Shaping a minibinder to a helical face of a Synergistaceae ATPase

An arginine stands out at this site, offering a charged tip and a long, greasy stem beside a strip of helical leucines, valines and aromatics. It belongs to an ATPase from a Synergistaceae bacterium, possibly just one domain of the protein. All the structures and outcomes here are model predictions, and none comes from an experiment.

Target: MPENRAEMSPERVGENDREALEAFKRAIRQEYERKLEDLRETYEQEFSALVAARRMEVERKVLEILQKQRDEFNATLALDAQNAQREFRARIFDAIEEILARVEAEVAHRLESLRKKPELYGPVLNALVQEALDVLAAPGAVVRVKTGEGDLVAKDPRIVRIEETPELGWGGAVLIEAEKGTPLVDNSLQTRWERYRPILVERLSGRLAFLVDHVQQPLSELRVS

Starting binder: MTEELRESFKETIEDIREEVGSEEIDKIIEELEKEHNEVYDEFKKLEDSGGSGSPAERIRMIILGLMLFLLFIVILIIYLINQIIKYLLFPPR

Predicted starting complex, target first:
Amino acid sequence: MPENRAEMSPERVGENDREALEAFKRAIRQEYERKLEDLRETYEQEFSALVAARRMEVERKVLEILQKQRDEFNATLALDAQNAQREFRARIFDAIEEILARVEAEVAHRLESLRKKPELYGPVLNALVQEALDVLAAPGAVVRVKTGEGDLVAKDPRIVRIEETPELGWGGAVLIEAEKGTPLVDNSLQTRWERYRPILVERLSGRLAFLVDHVQQPLSELRVS
Amino acid sequence: MTEELRESFKETIEDIREEVGSEEIDKIIEELEKEHNEVYDEFKKLEDSGGSGSPAERIRMIILGLMLFLLFIVILIIYLINQIIKYLLFPPR
């Protein structure tokens, strides 16, 4: 203890010792102020990092909500597109049936008008009879035509008899082999229409098929945005 | 779709003209073709002007599109009637 008291003697408190003490005080204050500034900087960095992390979390949640809403909207558009396409296809088929019904009615009307003009219908009837005679390929035939049209049939060695019937509503001719009563060749215009109708259904469907593709294309464009 | 309707309309008219020699039908076709061209030109004028932005212009374009479709259906019916009559009255060999 005595050895250490000399170090705390008045010499350390002299003028040089006072200046040294004040320099020491300034050094301690500067060190303490630097530590406070370091602590403040650390706190501000941690607070800024916390705020940035919370902002990133909110932004992620917002993006997730927007993506979910976009996905739900796209799913709704896809379902609506499928329903619109199905309904449009059904309307196309209904339109085809209506077109054919109106076409059939108009054809029947025009054939009735044609049959009232013997100078125009006569050649047609005889062409149908000749075609049927060639198909029948028999020495004798009975020709059936609509009531009032029998006089239009040209004479032919293969024709034994001409019969009239009200049952050939559209006109044309039905031929029967006279000796056997068979075979029968139906060259009536109604029968010819029934043979041709499936071909027209196929052609009409082909000409309208592009409408389905057009419905799909506009809805696909909406989805891209 | 309007371009495909226009092409189908023209193709159908050409088929009718090649296969039908009736002056009465040719006159009907000329009137239908004139109406089609007028409707198509109005539709393209609205489409080129960007008219899809106004509700009234969008409704007008829809109406014009329906008119093009109806004109195509009418010409298609004329074609089918003449094809059926030709097939029924002039049997192929």
């Amino acid at each position: 203890m005595p050895e250490n008291r000399a170090e705390m003697s008045p010499e350390r408190v002299g003028e040089n010792d006072r200046e040294a003490l004040e320099a020491f005080k300034r050094a301690i204050r500067q060190e303490y102020e630097r530590k406070l500034e370091d602590l403040r900087e650390t706190y501000e960095q941690e607070f800024s990092a916390l705020v940035a992390a919370r902002r990133m979390e909110v932004e992620r949640k917002v993006l997730e909500i927007l993506q979910k809403q976009r996905d739900e909207f796209n799913a709704t558009l896809a379902l609506d597109a499928q329903n619109a396409q199905r309904e449009f296809r059904a309307r196309i088929f209904d339109a085809i049936e209506e077109i054919l019904a109106r076409v059939e009615a108009e054809v029947a009307h025009r054939l009735e008008s044609l049959r009232k003009k013997p100078e125009l219908y006569g050649p047609v009837l005889n062409a149908l009879v000749q075609e049927a005679l060639d198909v029948l390929a028999a020495p004798g035939a009975v020709v059936r035509v609509k009531t009032g049209e029998g006089d239009l049939v040209a004479k032919d060695p293969r024709i034994v008899r001409i019969e009239e019937t009200p049952e050939l509503g559209w006109g044309g001719a039905v031929l029967i082999e006279a000796e056997k009563g068979t075979p029968l060749v139906d060259n009536s215009l109604q029968t010819r229409w029934e043979r041709y109708r499936p071909i027209l259904v196929e052609r009409l469907s082909g000409r309208l098929a592009f409408l389905v593709d057009h419905v799909q294309q506009p809805l696909s464009e909406l989805r891209v945005s | 779709m309007t371009e495909e309707l226009r092409e189908s309309f023209k193709e159908t008219i050409e088929d009718i003209r090649e296969e039908v020699g009736s002056e009465e039908i040719d006159k009907i076709i000329e009137e239908l073709e004139k109406e089609h061209n007028e409707v198509y030109d109005e539709f393209k004028k609205l489409e080129d002007s960007g008219g899809s932005g106004s509700p009234a212009e969008r409704i007008r374009m829809i109406i014009l599109g329906l008119m093009l479709f109806l004109l195509f259906i009418v010409i298609l019916i004329i074609y089918l009637i003449n094809q059926i009559i030709k097939y029924l009255l002039f049997p192929p060999r």

That arginine is R207, which meets T12 and D15 on the binder's first helix. The binder's third helix lies along the hydrophobic strip, and its tail reaches E131 and R192. The binder has 93 residues, so higher numbers always belong to the target. Each mutant is built on the current lead and compared with it.

The first mutant combines F72→Y, Y79→W and Q83→L on the third helix, and ranks far higher. F72 only grazes R207 and L208, whereas Y72 hydrogen-bonds to the R207 backbone and rests against L208 and F210. W79 lies against R203 and R207, where the tyrosine made only glancing contact with R207, and L83 settles onto Y196, which the glutamine merely brushed. An anchored hydroxyl and more nonpolar cover plausibly help, though their shares cannot be separated. All three carry forward.

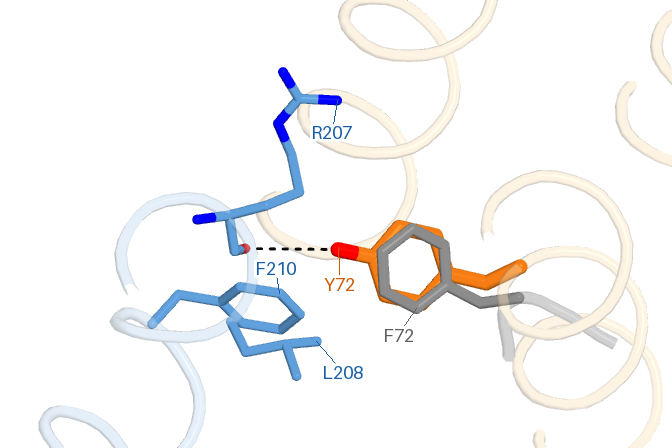
F72→Y beside target R207, L208 and F210, with the old side chain gray, the new one orange and target residues blue. Here and below, any dashes link polar atoms that lie close in one sampled model; the discussion ignores those that don't recur across predictions.

With D15→N, I84→F and P91→D, the modelled interface deteriorates sharply. In the lead, D15 pairs with R203 and R207, I84 nestles against V107, W193 and L200, and P91 touches E131 and R192. The mutant cannot be placed reliably, so lost charge at 15 and crowding at 84 are only guesses at the cause.

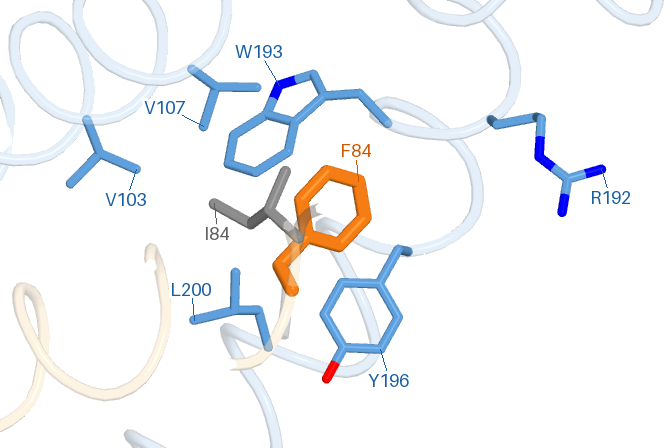
I84→F among target V103, V107, R192, W193, Y196 and L200.

F90→G, in the tail, is predicted to boost binding. The phenylalanine has no lasting partner, and glycine only skims R192, while the binder's P92 gains contact with E131 and I77 with V103. Perhaps a more flexible backbone lets the tail settle. This becomes the current lead.

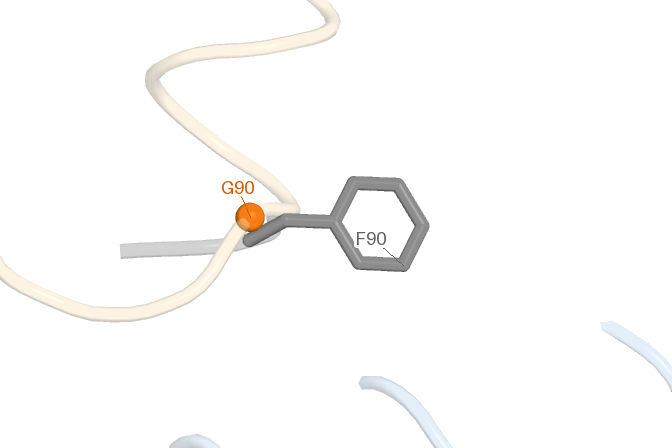
F90→G, with no target residue near enough to draw.

Next come E19→Y, L89→F and P92→R, together predicted to bind far more weakly. Position 19, on the first helix, loses its salt bridge to R203. F89 keeps L111 and L189 but trades L114 for V124. R92 stays against E131 and adds hydrogen bonds there and to N187, yet brings positive charge near R192 and R195. No single culprit is isolated.

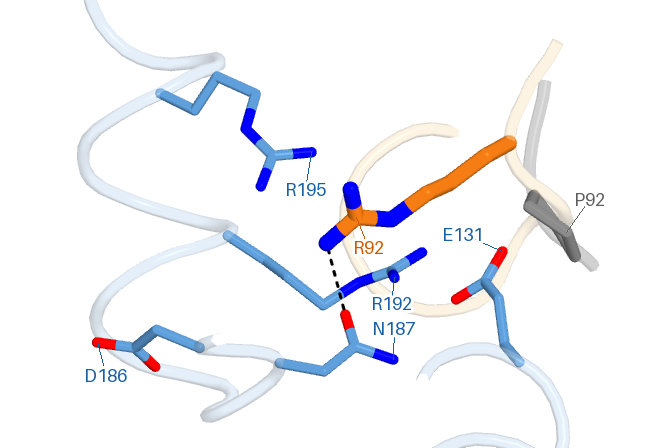
P92→R near target E131, D186, N187, R192 and R195.

H36→F leaves the ranking about where it is. Neither side chain at this second-helix position engages the target, and the histidine stays.

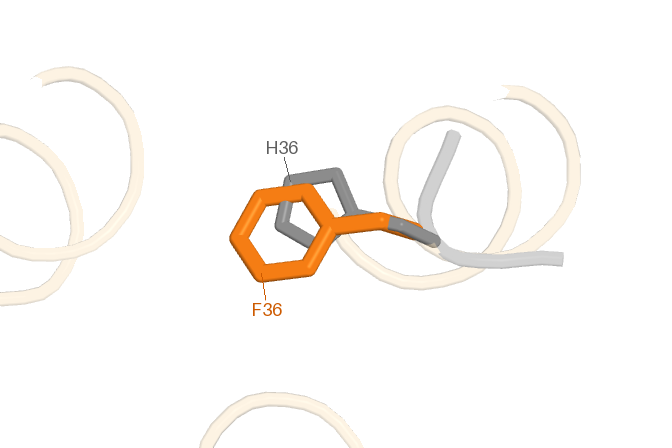
H36→F, with no target residue within drawing range.

For D15→E, predicted binding falls steeply. Glutamate still pairs with both R203 and R207, but the binder's S8 loses its hold on R207 and F210, and E11 loses its salt bridge to R207. The extra methylene may nudge the first helix out of place, although the contacts alone do not establish that.

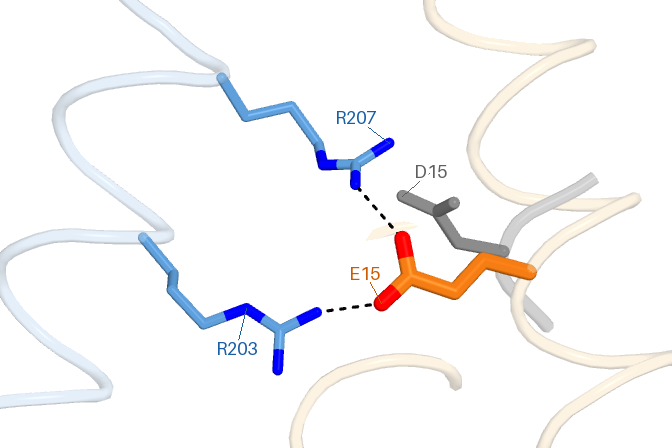
D15→E facing target R203 and R207.

G65→E makes no real difference to the ranking. The third-helix glycine has no partner, while glutamate reaches the target's F88. Elsewhere, the binder's M1 and S8 lose hydrogen bonds as other contacts appear, and the substitution is not kept.

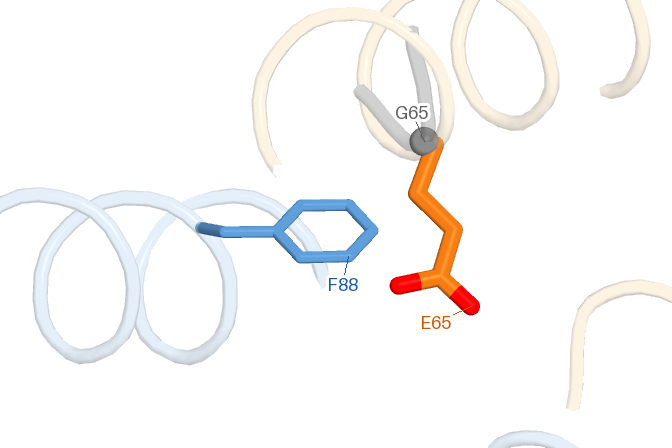
G65→E near target F88, with the old binder laid onto the new pose.

The I84→A mutant is predicted to bind more tightly. Isoleucine touches V107, W193 and L200, and alanine keeps only W193. However, the binder's L83 and Y87 now reach L200, which L80 lets go, and L76 reaches R207. A smaller side chain may let the helix seat better, which would also fit the poor showing of the mutant containing F84. A84 joins the current lead.

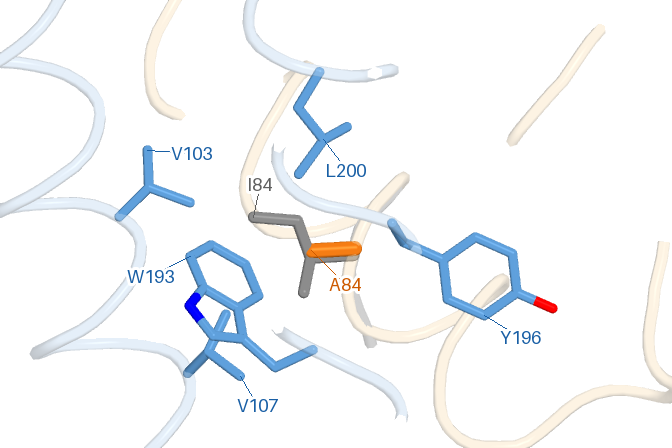
I84→A among target V103, V107, W193, Y196 and L200.

E19→I ranks level with the lead and is not adopted. The salt bridge to R203 disappears with nothing in its place, so it seems dispensable. The S8 and E11 contacts lost with E15 vanish here too, which means their loss alone cannot explain that earlier drop.

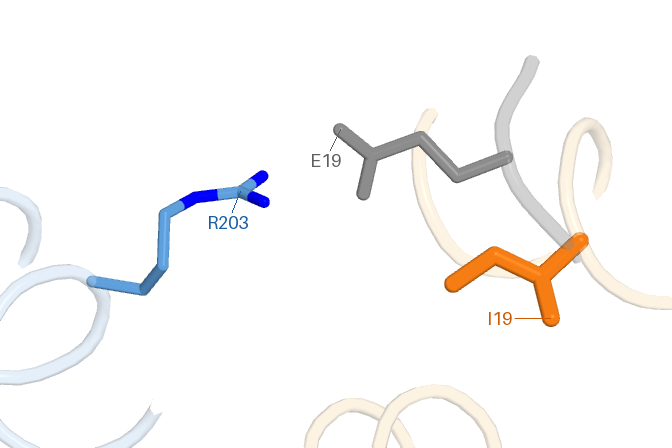
E19→I beside target R203.

After L89→A, predicted binding is essentially unchanged. In this lead, the leucine only brushes L111, L114, V124 and L189, and alanine sits against V124. The binder's I85 gains R110 and L111, perhaps offsetting the backbone hydrogen bonds that L88 and G90 lose to R192. Leucine is retained.

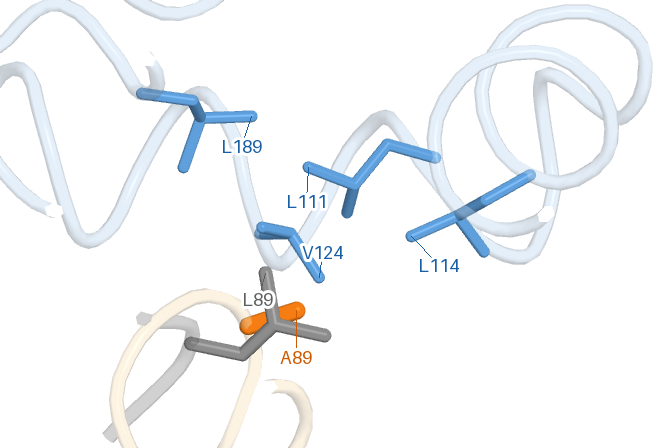
L89→A near target L111, L114, V124 and L189.

Combining E19→F, L88→F and G90→N is predicted to diminish binding greatly. Position 19 again loses R203. F88 on the binder adds V107 and L111 to the leucine's contacts with R192 and W193, but the backbone hydrogen bonds from both 88 and 90 to R192 are gone. Similar losses were tolerated with A89, so a bulky ring or a stiffer tail may be the trouble, though neither is tested alone.

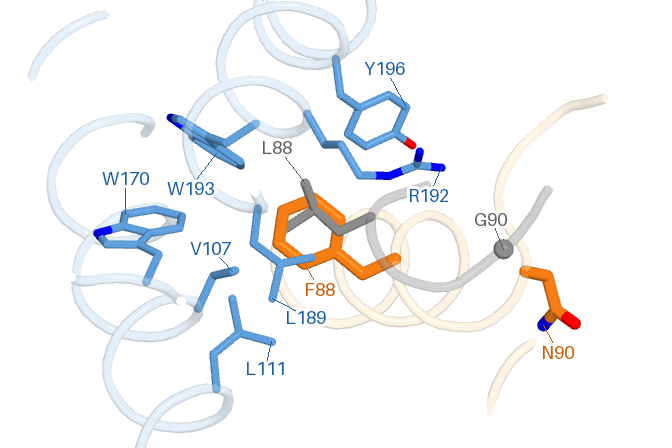
L88→F and G90→N by target V107, L111, W170, L189, R192, W193 and Y196.

The set E19→L, I77→R and P92→R ranks about the same, and the lead stands. L19 gives up R203. R77 exchanges light contact with I99 and V103 for contact with the like-charged R102. R92 keeps the proline's partner E131, adding a backbone hydrogen bond, and sits near R195. Since R92 is tolerated here, suspicion for the earlier drop shifts toward F89 or Y19, although the lead has since changed.

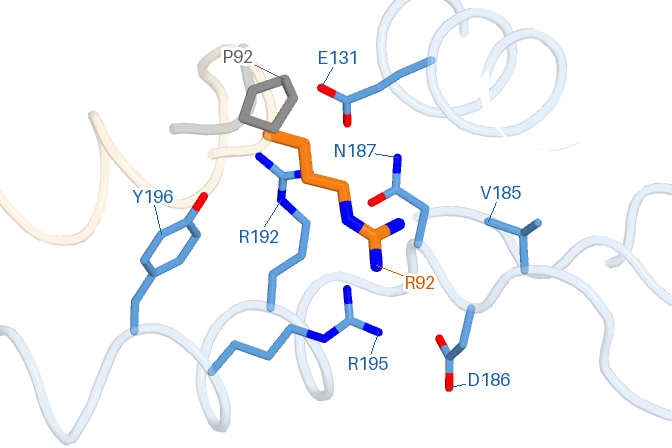
P92→R near target E131, V185, D186, N187, R192, R195 and Y196.

R93→S neither helps nor hurts predicted binding. The terminal arginine leans on Y196 and serine does not, suggesting that this contact is worth little. R93 remains.

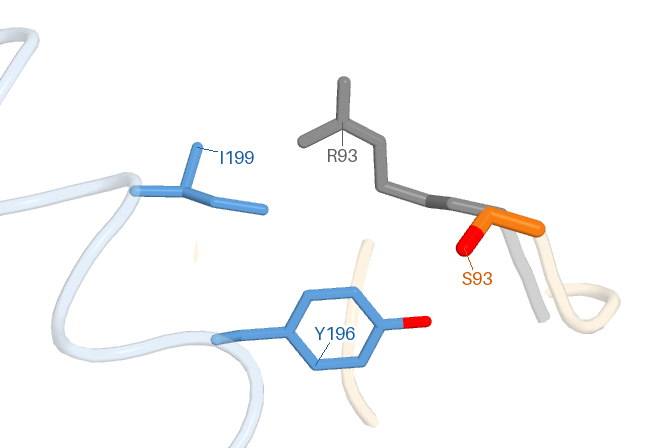
R93→S beside target Y196 and I199.

With M1→W, the design ranks lower. Methionine, at the binder's N-terminus, spreads across F210, L211 and H214, while tryptophan reaches only H214. A flexible chain probably follows this patch better than a rigid ring.

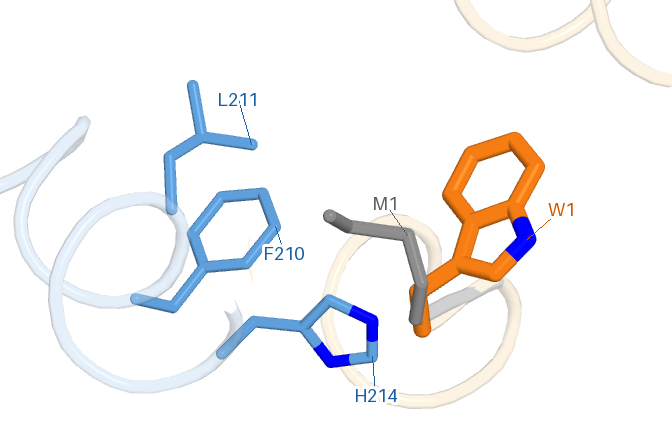
M1→W by target F210, L211 and H214.

R93→L leaves the modelled interface about as good as before. Leucine preserves the arginine's contact with Y196, yet fares much like serine, and is not kept.

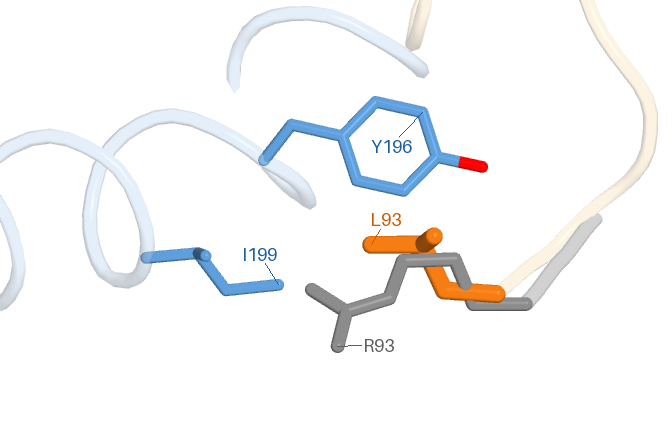
R93→L beside target Y196 and I199.

The best design overall carries F72→Y, Y79→W, Q83→L, I84→A and F90→G. It ranks far higher than the start, with a confidently modelled interface.

Final binder: MTEELRESFKETIEDIREEVGSEEIDKIIEELEKEHNEVYDEFKKLEDSGGSGSPAERIRMIILGLMLFLLYIVILIIWLINLAIKYLLGPPR

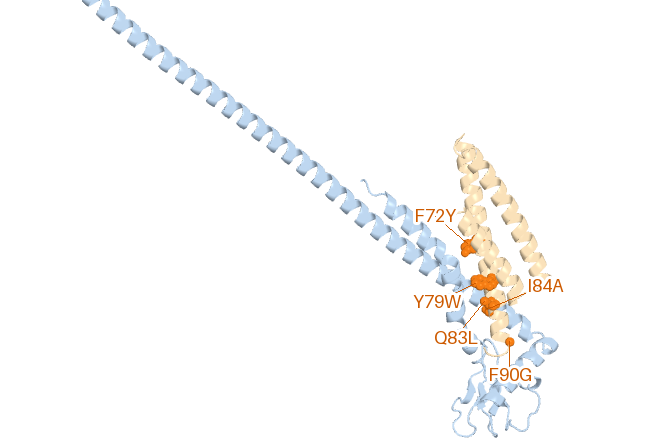
The whole final complex, with the target pale blue, the binder pale orange and side chains changed from the start as orange spheres.

The predictions favor a binder that surrounds the target's R207. That means aspartate at 15, also pairing with R203, and support from S8, E11 and T12. They favor Y72 bonding to the R207 backbone, W79 covering the two arginines and L83 against L200, a trio tested only as a group. Along the hydrophobic strip, the aliphatic L76, L80, I81, I85 and L88 cover L204, V103, V107 and W193, while Y87 meets Y196. Small residues are preferred at 84, facing W193, and at 90, where the backbone bonds to R192. Methionine suits the F210 patch.

Positions 36, 65 and 93 appear forgiving, as do isoleucine at 19 and alanine at 89. The predictions argue against glutamate at 15 and tryptophan at 1. Aromatics at 19, 84, 88 or 89 also deserve caution, though each appears only alongside other substitutions.